User: The target is bacterial dTDP-4-dehydrorhamnose 3,5-epimerase: MKEKEFGQDEGKKVVNNVILKTNIFDIKIHPLKKISDQRGMVMHMLRCDTSHFSKFGEVYFSTIKENATKAWKKHLFMTQNLAVPVGKIKLVCFDDRKNSFSYGLIDEIYLGIEHFYLVTVPPLIWYGFQGIGACESLIANCTDMPHDPNEVVRKSESDESIPYKWF
My starting binder is this nanobody: QVQLVETGGGLVQPGGSLRLSCTASGFTFSKYTMTWYRQAPGKQRELVAVINNNGKLTNYTDSVRGRFTISRDNTKNMVYLQMNSLKPEDTAVYYCNVVNSDSWGQGTQVTVSS

The predicted pose of the binder on its target:
């Protein structure tokens, strides 16, 4: 294990069942179970009896092609629980909440079958994602309310108010 | 043409209360999520509170949660911000808006000082 970054060593390790530390204080990452046999696998995502579950709203799927970007959105009310059972994405989050402990900070989170984690994104966080797998990626989103377009704020991928550049 | 008129600001001591009002016109008010923003001198405008079209869902920036309450009256095309336990850091011009609108009112000044 590399110990060059004192104070973040425990939070930066990627080990089975270790929760990754994020820059944004209320983004949560939880490892997810995969159960395989020669026919395929069962991938667990969100259970109502876990401490990080609040309520069920909706489950929906998004796809994204290699090198495509879908950014930026901010949900005003909805909590998102994201996992990537097929392919690989880079999820990027930006905190512009004034007086937040993590104001101005960015998280880049890699998700896919080999990094199978649940990422909980609270309301009022800018987010986007880019397909980085060799094929189309499938993103599952389990939310705490039904999707409502009237609670989504959007900015262009190139918006200068978000200090992040997509490549 | 969206028009938004904010009232109810003033000078108040720390720990005091104010109730802001916003009259909205030029759109079908009851269909849209409404917001309160604030802007302190030299700072960017920041989201404070949000309320959905029927008033059943609200959210707040962490610095005001538990102290401020957003509400609306769809029969009067009004949105309100009840501000309790005011602090000097709440000093700002307060604006209401409809989600994704580029039209802004004049705002109402809130000053919290001894």
């Amino acid at each position: 294990m590399k110990e060059k970054e004192f104070g973040q060593d425990e939070g930066k390790k990627v080990v089975n069942n270790v929760i990754l530390k994020t820059n944004i204080f209320d983004i949560k990452i939880h490892p997810l179970k995969k159960i395989s046999d020669q026919r395929g696998m069962v991938m667990h995502m969100l259970r109502c009896d876990t401490s990080h579950f609040s309520k069920f709203g909706e489950v929906y799927f998004s796809t994204i092609k290699e090198n495509a970007t879908k950014a930026w959105k901010k949900h005003l009310f909805m909590t998102q629980n994201l996992a990537v059972p097929v392919g690989k994405i880079k999820l990027v989050c930006f905190d512009d909440r004034k007086n937040s402990f993590s104001y101005g900070l960015i998280d880049e989170i890699y998700l896919g079958i080999e990094h199978f984690y649940l990422v909980t994104v609270p309301p009022l966080i800018w987010y986007g994602f880019q397909g980085i797998g060799a094929c189309e990626s499938l993103i599952a989103n389990c939310t705490d309310m039904p999707h409502d377009p009237n609670e989504v704020v959007r900015k262009s991928e190139s918006d200068e108010s978000i200090p992040y550049k997509w490549f | 043409q969206v028009q938004l008129v904010e009232t109810g600001g003033g000078l108040v001591q720390p720990g005091g209360s104010l109730r802001l009002s916003c009259t909205a016109s030029g759109f079908t008010f009851s269909k849209y999520t409404m917001t309160w923003y604030r802007q302190a001198p030299g700072k960017q405008r920041e989201l404070v509170a949000v309320i959905n079209n029927n008033g059943k869902l609200t959210n707040y920036t962490d610095s005001v949660r538990g102290r401020f309450t957003i509400s609306r009256d769809n029969t009067k095309n009004m949105v309100y911000l009840q501000m309790n336990s005011l602090k000097p850091e709440d000093t700002a011009v307060y604006y209401c808006n409809v989600v994704n609108s580029d039209s802004w009112g004049q705002g109402t000044q809130v000053t919290v000082s001894s």
Where does it sit on the target?

Expert: Every structure and binding effect here is computed, not measured. Numbering runs sequentially along each chain, with no antibody scheme. The site is mostly loops, around target Leu76 and Phe77. Binder Thr33 in CDR1 and Val50, Asn52, Leu57 and Asn59 in CDR2 gather around that phenylalanine. Binder Thr33 and Asn59 also hydrogen-bond to the target backbone, at Asn150 and Leu76 respectively. Each trial is compared with the parent, the best design so far.

User: Would Ile51Met with Asn100Thr be a gain or a loss for binding?

Expert: A predicted loss. Binder Ile51 in CDR2 only grazes target Phe77, and Asn100 in CDR3 brushes the target strand from Val152 to Arg154. The variant has no reliable pose, and neither replacement can be singled out.

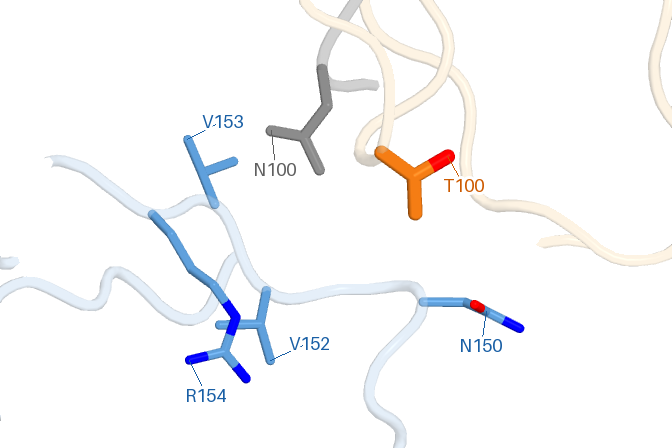
Asn100Thr near target Asn150 and Val152 to Arg154, with the old side chain gray, the new one orange and target residues blue. These views use one predicted model apiece and draw its polar contacts as dashes; some don't hold up in repeat predictions, and the text doesn't count them.

User: Up, down, or flat: binding after Thr58Trp?

Expert: Down, in the prediction. Binder Thr58 in CDR2 lies at the fringe of target Phe77. A bulky indole may be hard to accommodate there, but the variant cannot be placed well enough to tell.

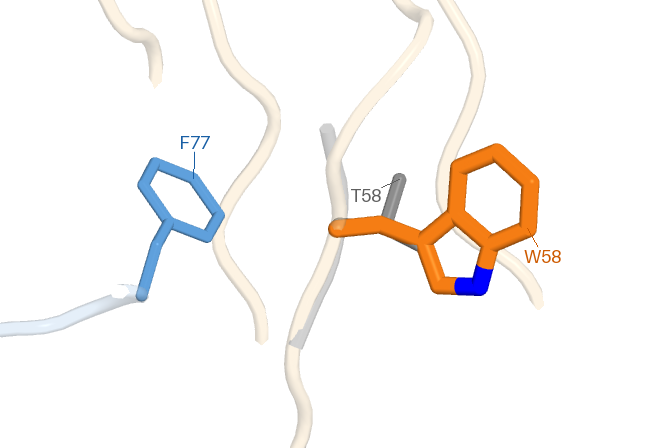
Thr58Trp beside target Phe77.

User: Can I order Asn52Arg without worrying about losing binding?

Expert: No, binding is predicted to drop. Binder Asn52 rests against target Phe77, and with arginine no dependable pose emerges. A long, charged side chain may fit poorly where a compact amide meets the ring.

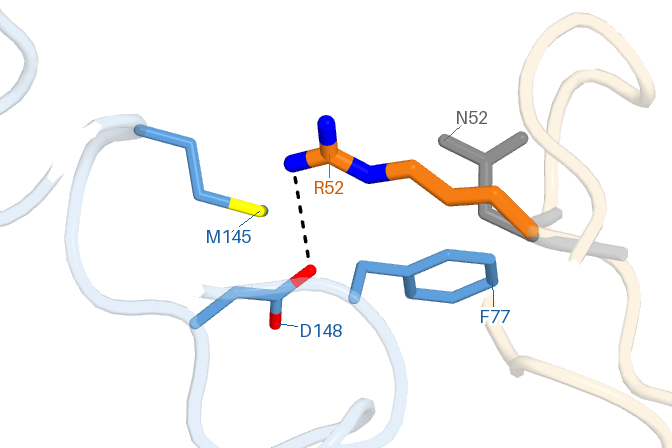
Asn52Arg with target Phe77, Met145 and Asp148.

User: Evaluate Asn100Gly against the parent.

Expert: It is expected to underperform the parent. Glycine removes the binder side chain that skims target Val152, Val153 and Arg154, and it may loosen CDR3. That is an inference, since the variant's placement is uncertain.

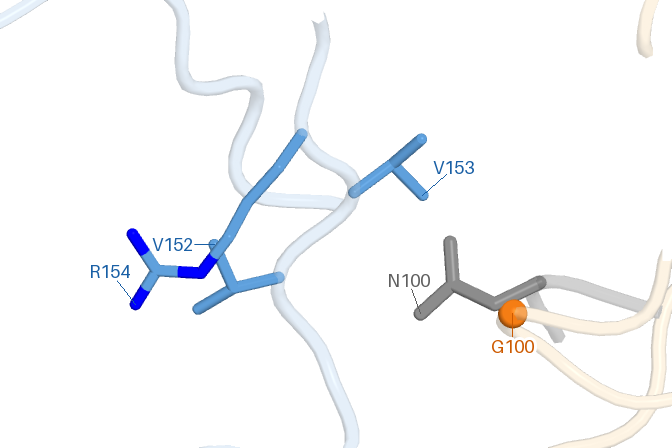
Asn100Gly beside target Val152, Val153 and Arg154.

User: Is binding preserved in the Thr58Asn variant?

Expert: No, predicted binding is reduced. Binder Thr58 has only marginal contact with target Phe77, and the variant lacks a trustworthy pose. Asparagine and tryptophan both lose threonine's branch at the beta carbon, so that shape may help support CDR2.

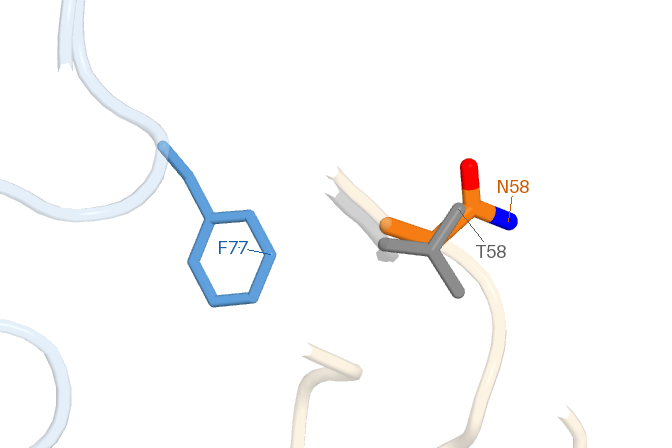
Thr58Asn beside target Phe77.

User: Would Val50Ala with Asn59Arg be a gain or a loss?

Expert: Neither one, as modelled, so the parent stays. Binder Val50 touches target Leu76 and Phe77, while the smaller alanine reaches only Phe77. Binder Arg59 keeps the hydrogen bond to the target's Leu76 backbone, adds one to the Phe77 backbone and extends to Pro123 and Leu124.

Elsewhere, binder Tyr32 and Thr33 gain contacts around target Asn150 and Glu151, while binder Ser63 leaves target Asn99. Gains and losses may cancel, though neither replacement is tested alone.

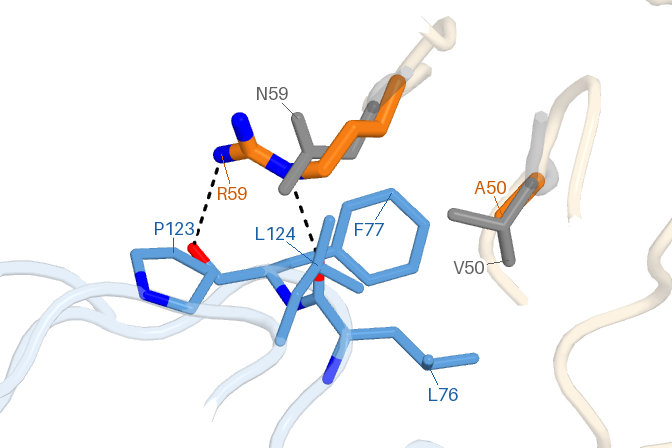
Asn59Arg and Val50Ala with target Leu76, Phe77, Pro123 and Leu124.

User: Up, down, or flat: binding after Ile51Val with Thr58Val?

Expert: Flat, by prediction, and the pair is not carried forward. Both binder positions just brush target Phe77, before and after. Valine is beta-branched like both residues it replaces, which fits the idea that shape matters more than the hydroxyl at position 58.

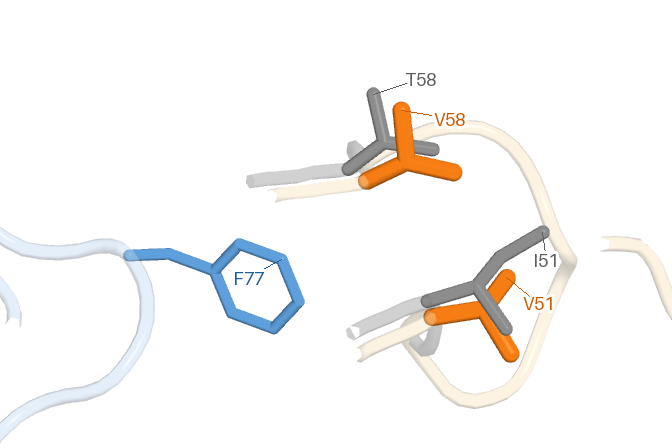
Ile51Val and Thr58Val near target Phe77.

User: Can I order Val99Ile without worrying about losing binding?

Expert: Yes, binding is predicted to improve, and this becomes the parent. Binder Val99 in CDR3 hardly reaches target Leu76, Asn150, Val152 and Val153. Isoleucine, one carbon larger, settles against Leu76, Asn150, Glu151 and Val153. It probably fills a gap between the target's Leu76 loop and the strand, burying more nonpolar surface.

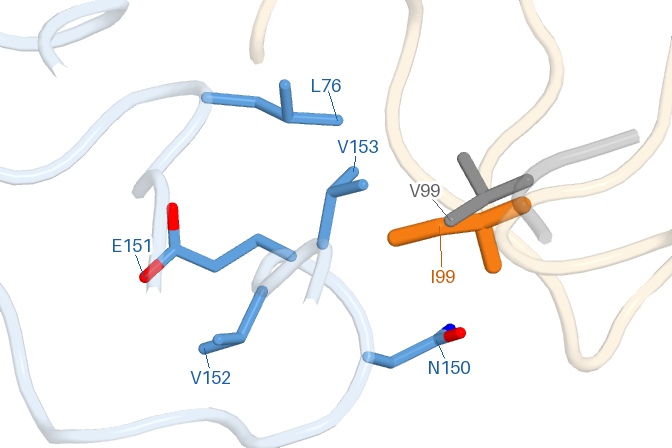
Val99Ile with target Leu76 and Asn150 to Val153.

User: Evaluate Tyr32Arg with Leu57Arg against the parent.

Expert: The pair is expected to outperform the parent, and both replacements are kept. Binder position 32 in CDR1 only grazes target Asn150 with either residue. Binder Arg57 lies against target Phe77 and Met145 as leucine does, plausibly through its hydrocarbon stem, but brings a positive charge near target Lys55. These contacts do not explain the gain, and neither replacement can take sole credit.

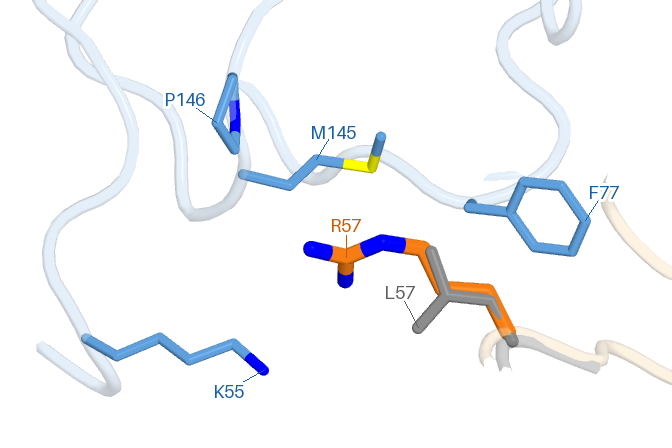
Leu57Arg with target Lys55, Phe77, Met145 and Pro146.

User: Is binding preserved in the Arg32Trp variant?

Expert: No, it is reduced in the prediction, so Arg32 stays. Binder Trp32 leans on target Asn150, which arginine scarcely reaches, so closer contact does not help here. A large aromatic ring may be a poor partner for this polar spot.

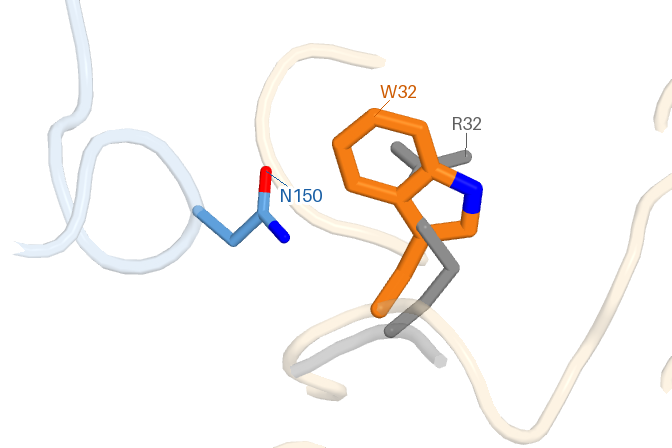
Arg32Trp beside target Asn150.

User: Would Asn100Phe be a gain or a loss?

Expert: A large predicted loss. In the current parent, binder Asn100 hydrogen-bonds to the backbone of target Val152. A phenyl ring cannot make that bond and may crowd the strand, although the variant gives no reliable pose to confirm this.

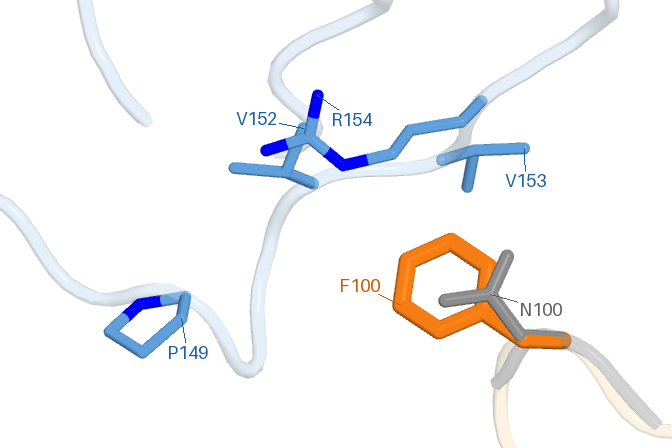
Asn100Phe laid onto the parent's pose, with target Pro149, Val152, Val153 and Arg154.

User: Up, down, or flat: binding after Thr35Ile?

Expert: Up, as computed, and Ile35 joins the parent. Binder Thr35 in CDR1 makes no consistent contact with the target, whereas isoleucine meets target Leu76. Trading a hydroxyl for an ethyl group probably extends the hydrophobic cluster that binder Val50 and Ile99 form around that leucine.

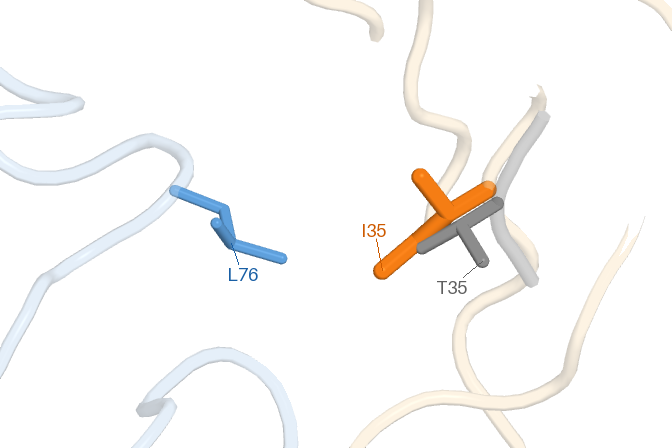
Thr35Ile beside target Leu76.

User: Can I order Arg57Leu with Ile99Val without worrying about losing binding?

Expert: No, predicted binding drops sharply, and the parent stays. Both replacements restore starting residues. Binder Leu57 avoids the like charge of target Lys55 and still touches Phe77, but loses Met145. Binder Val99 contacts target Asn150 in place of Leu76, Glu151 and Val153. A new contact between binder Asn59 and target Leu124 does not compensate. The earlier Val99Ile result suggests that position 99 contributes, but its share is unknown.

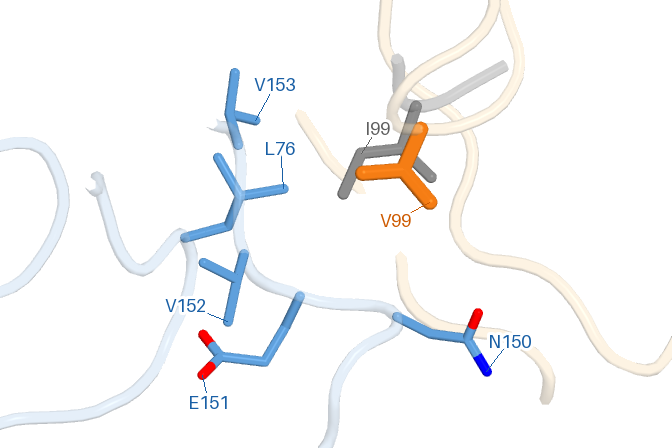
Ile99Val with target Leu76 and Asn150 to Val153.

User: Evaluate Asn52Val against the parent.

Expert: It is expected to underperform by a wide margin. Binder Asn52 sits against target Phe77, and the valine variant cannot be placed with confidence. Although a nonpolar residue might seem suited to that ring, both valine and arginine fare worse, suggesting that asparagine's particular shape or polarity supports this part of CDR2.

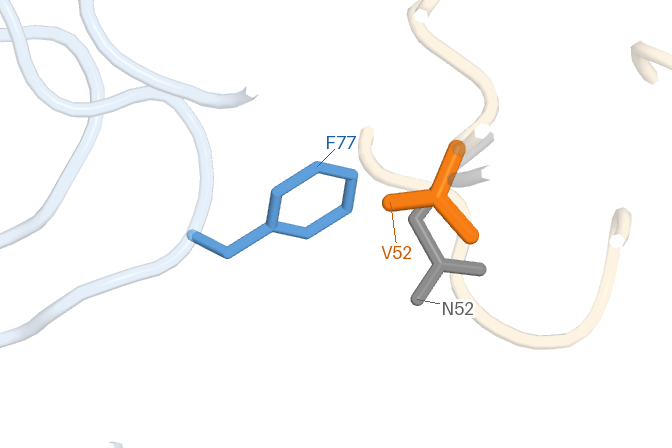
Asn52Val beside target Phe77.

User: Is binding preserved in the Ile99Leu variant?

Expert: No, modelled binding is reduced. Binder Leu99 retains target Leu76 and Glu151 and picks up Asn150, but gives up Val153. The backbone of binder Lys31 also loses its hydrogen bond to target Asn150. The two side chains are the same size, so the position of the branch probably determines the fit.

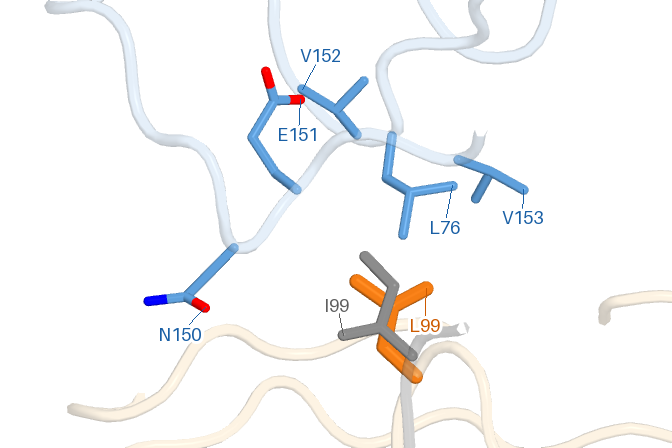
Ile99Leu with target Leu76 and Asn150 to Val153.

User: Would Arg32Tyr with Asn52His be a gain or a loss?

Expert: A large loss, by prediction. Binder position 32 stays at the edge of target Asn150. Binder His52 keeps the contact with target Phe77 and even adds a hydrogen bond to Asp148, so the contacts do not account for the result. Other replacements at each position also fare worse, and either could be responsible.

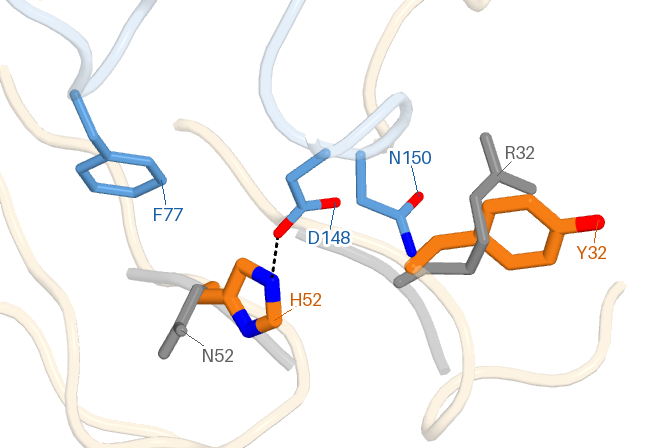
Asn52His and Arg32Tyr with target Phe77, Asp148 and Asn150.

User: Up, down, or flat: binding after Asn59Leu?

Expert: Far down, as predicted. Binder Asn59 hydrogen-bonds to the backbone of target Leu76 while resting on Phe77. Leucine is similar in size but has no amide, and the variant finds no convincing pose. Losing that polar anchor is a likely cause.

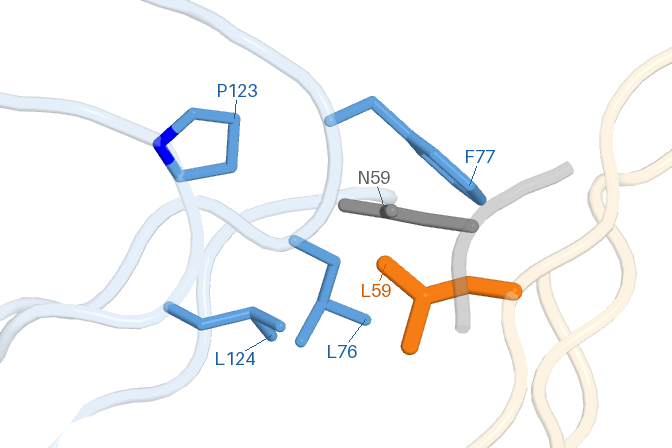
Asn59Leu with target Leu76, Phe77, Pro123 and Leu124.

User: Which design comes out best overall?

Expert: The one carrying Tyr32Arg, Thr35Ile, Leu57Arg and Val99Ile: QVQLVETGGGLVQPGGSLRLSCTASGFTFSKRTMIWYRQAPGKQRELVAVINNNGKRTNYTDSVRGRFTISRDNTKNMVYLQMNSLKPEDTAVYYCNVINSDSWGQGTQVTVSS

Its predicted binding is far better than that of the starting design, with moderate confidence in the modelled interface.

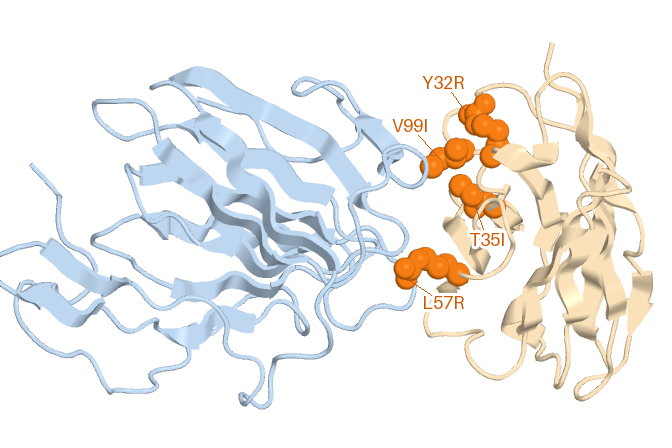
The whole final complex, with the target pale blue, the binder pale orange and the side chains that differ from the start as orange spheres.

User: What does this target want from a binder?

Expert: The predictions favor close hydrophobic packing around target Leu76, supplied by binder Ile35, Val50 and Ile99. At position 99, isoleucine also reaches target Val153 and does better than valine or leucine. Target Phe77 is surrounded by binder Thr33, Val50, Asn52, Arg57 and Asn59.

They also favor short polar side chains that bond to the target backbone: binder Thr33 to target Asn150, Asn59 to Leu76, and Asn100 to Val152. Arginines at binder positions 32 and 57 are favored as a pair, for unclear reasons, and position 58 appears to prefer a small beta-branched residue.

On the binder, the predictions argue against tryptophan at 32, tryptophan or asparagine at 58, and arginine at 52 or glycine at 100. Above all, they disfavor trading Asn52, Asn59 or Asn100 for a hydrophobic side chain.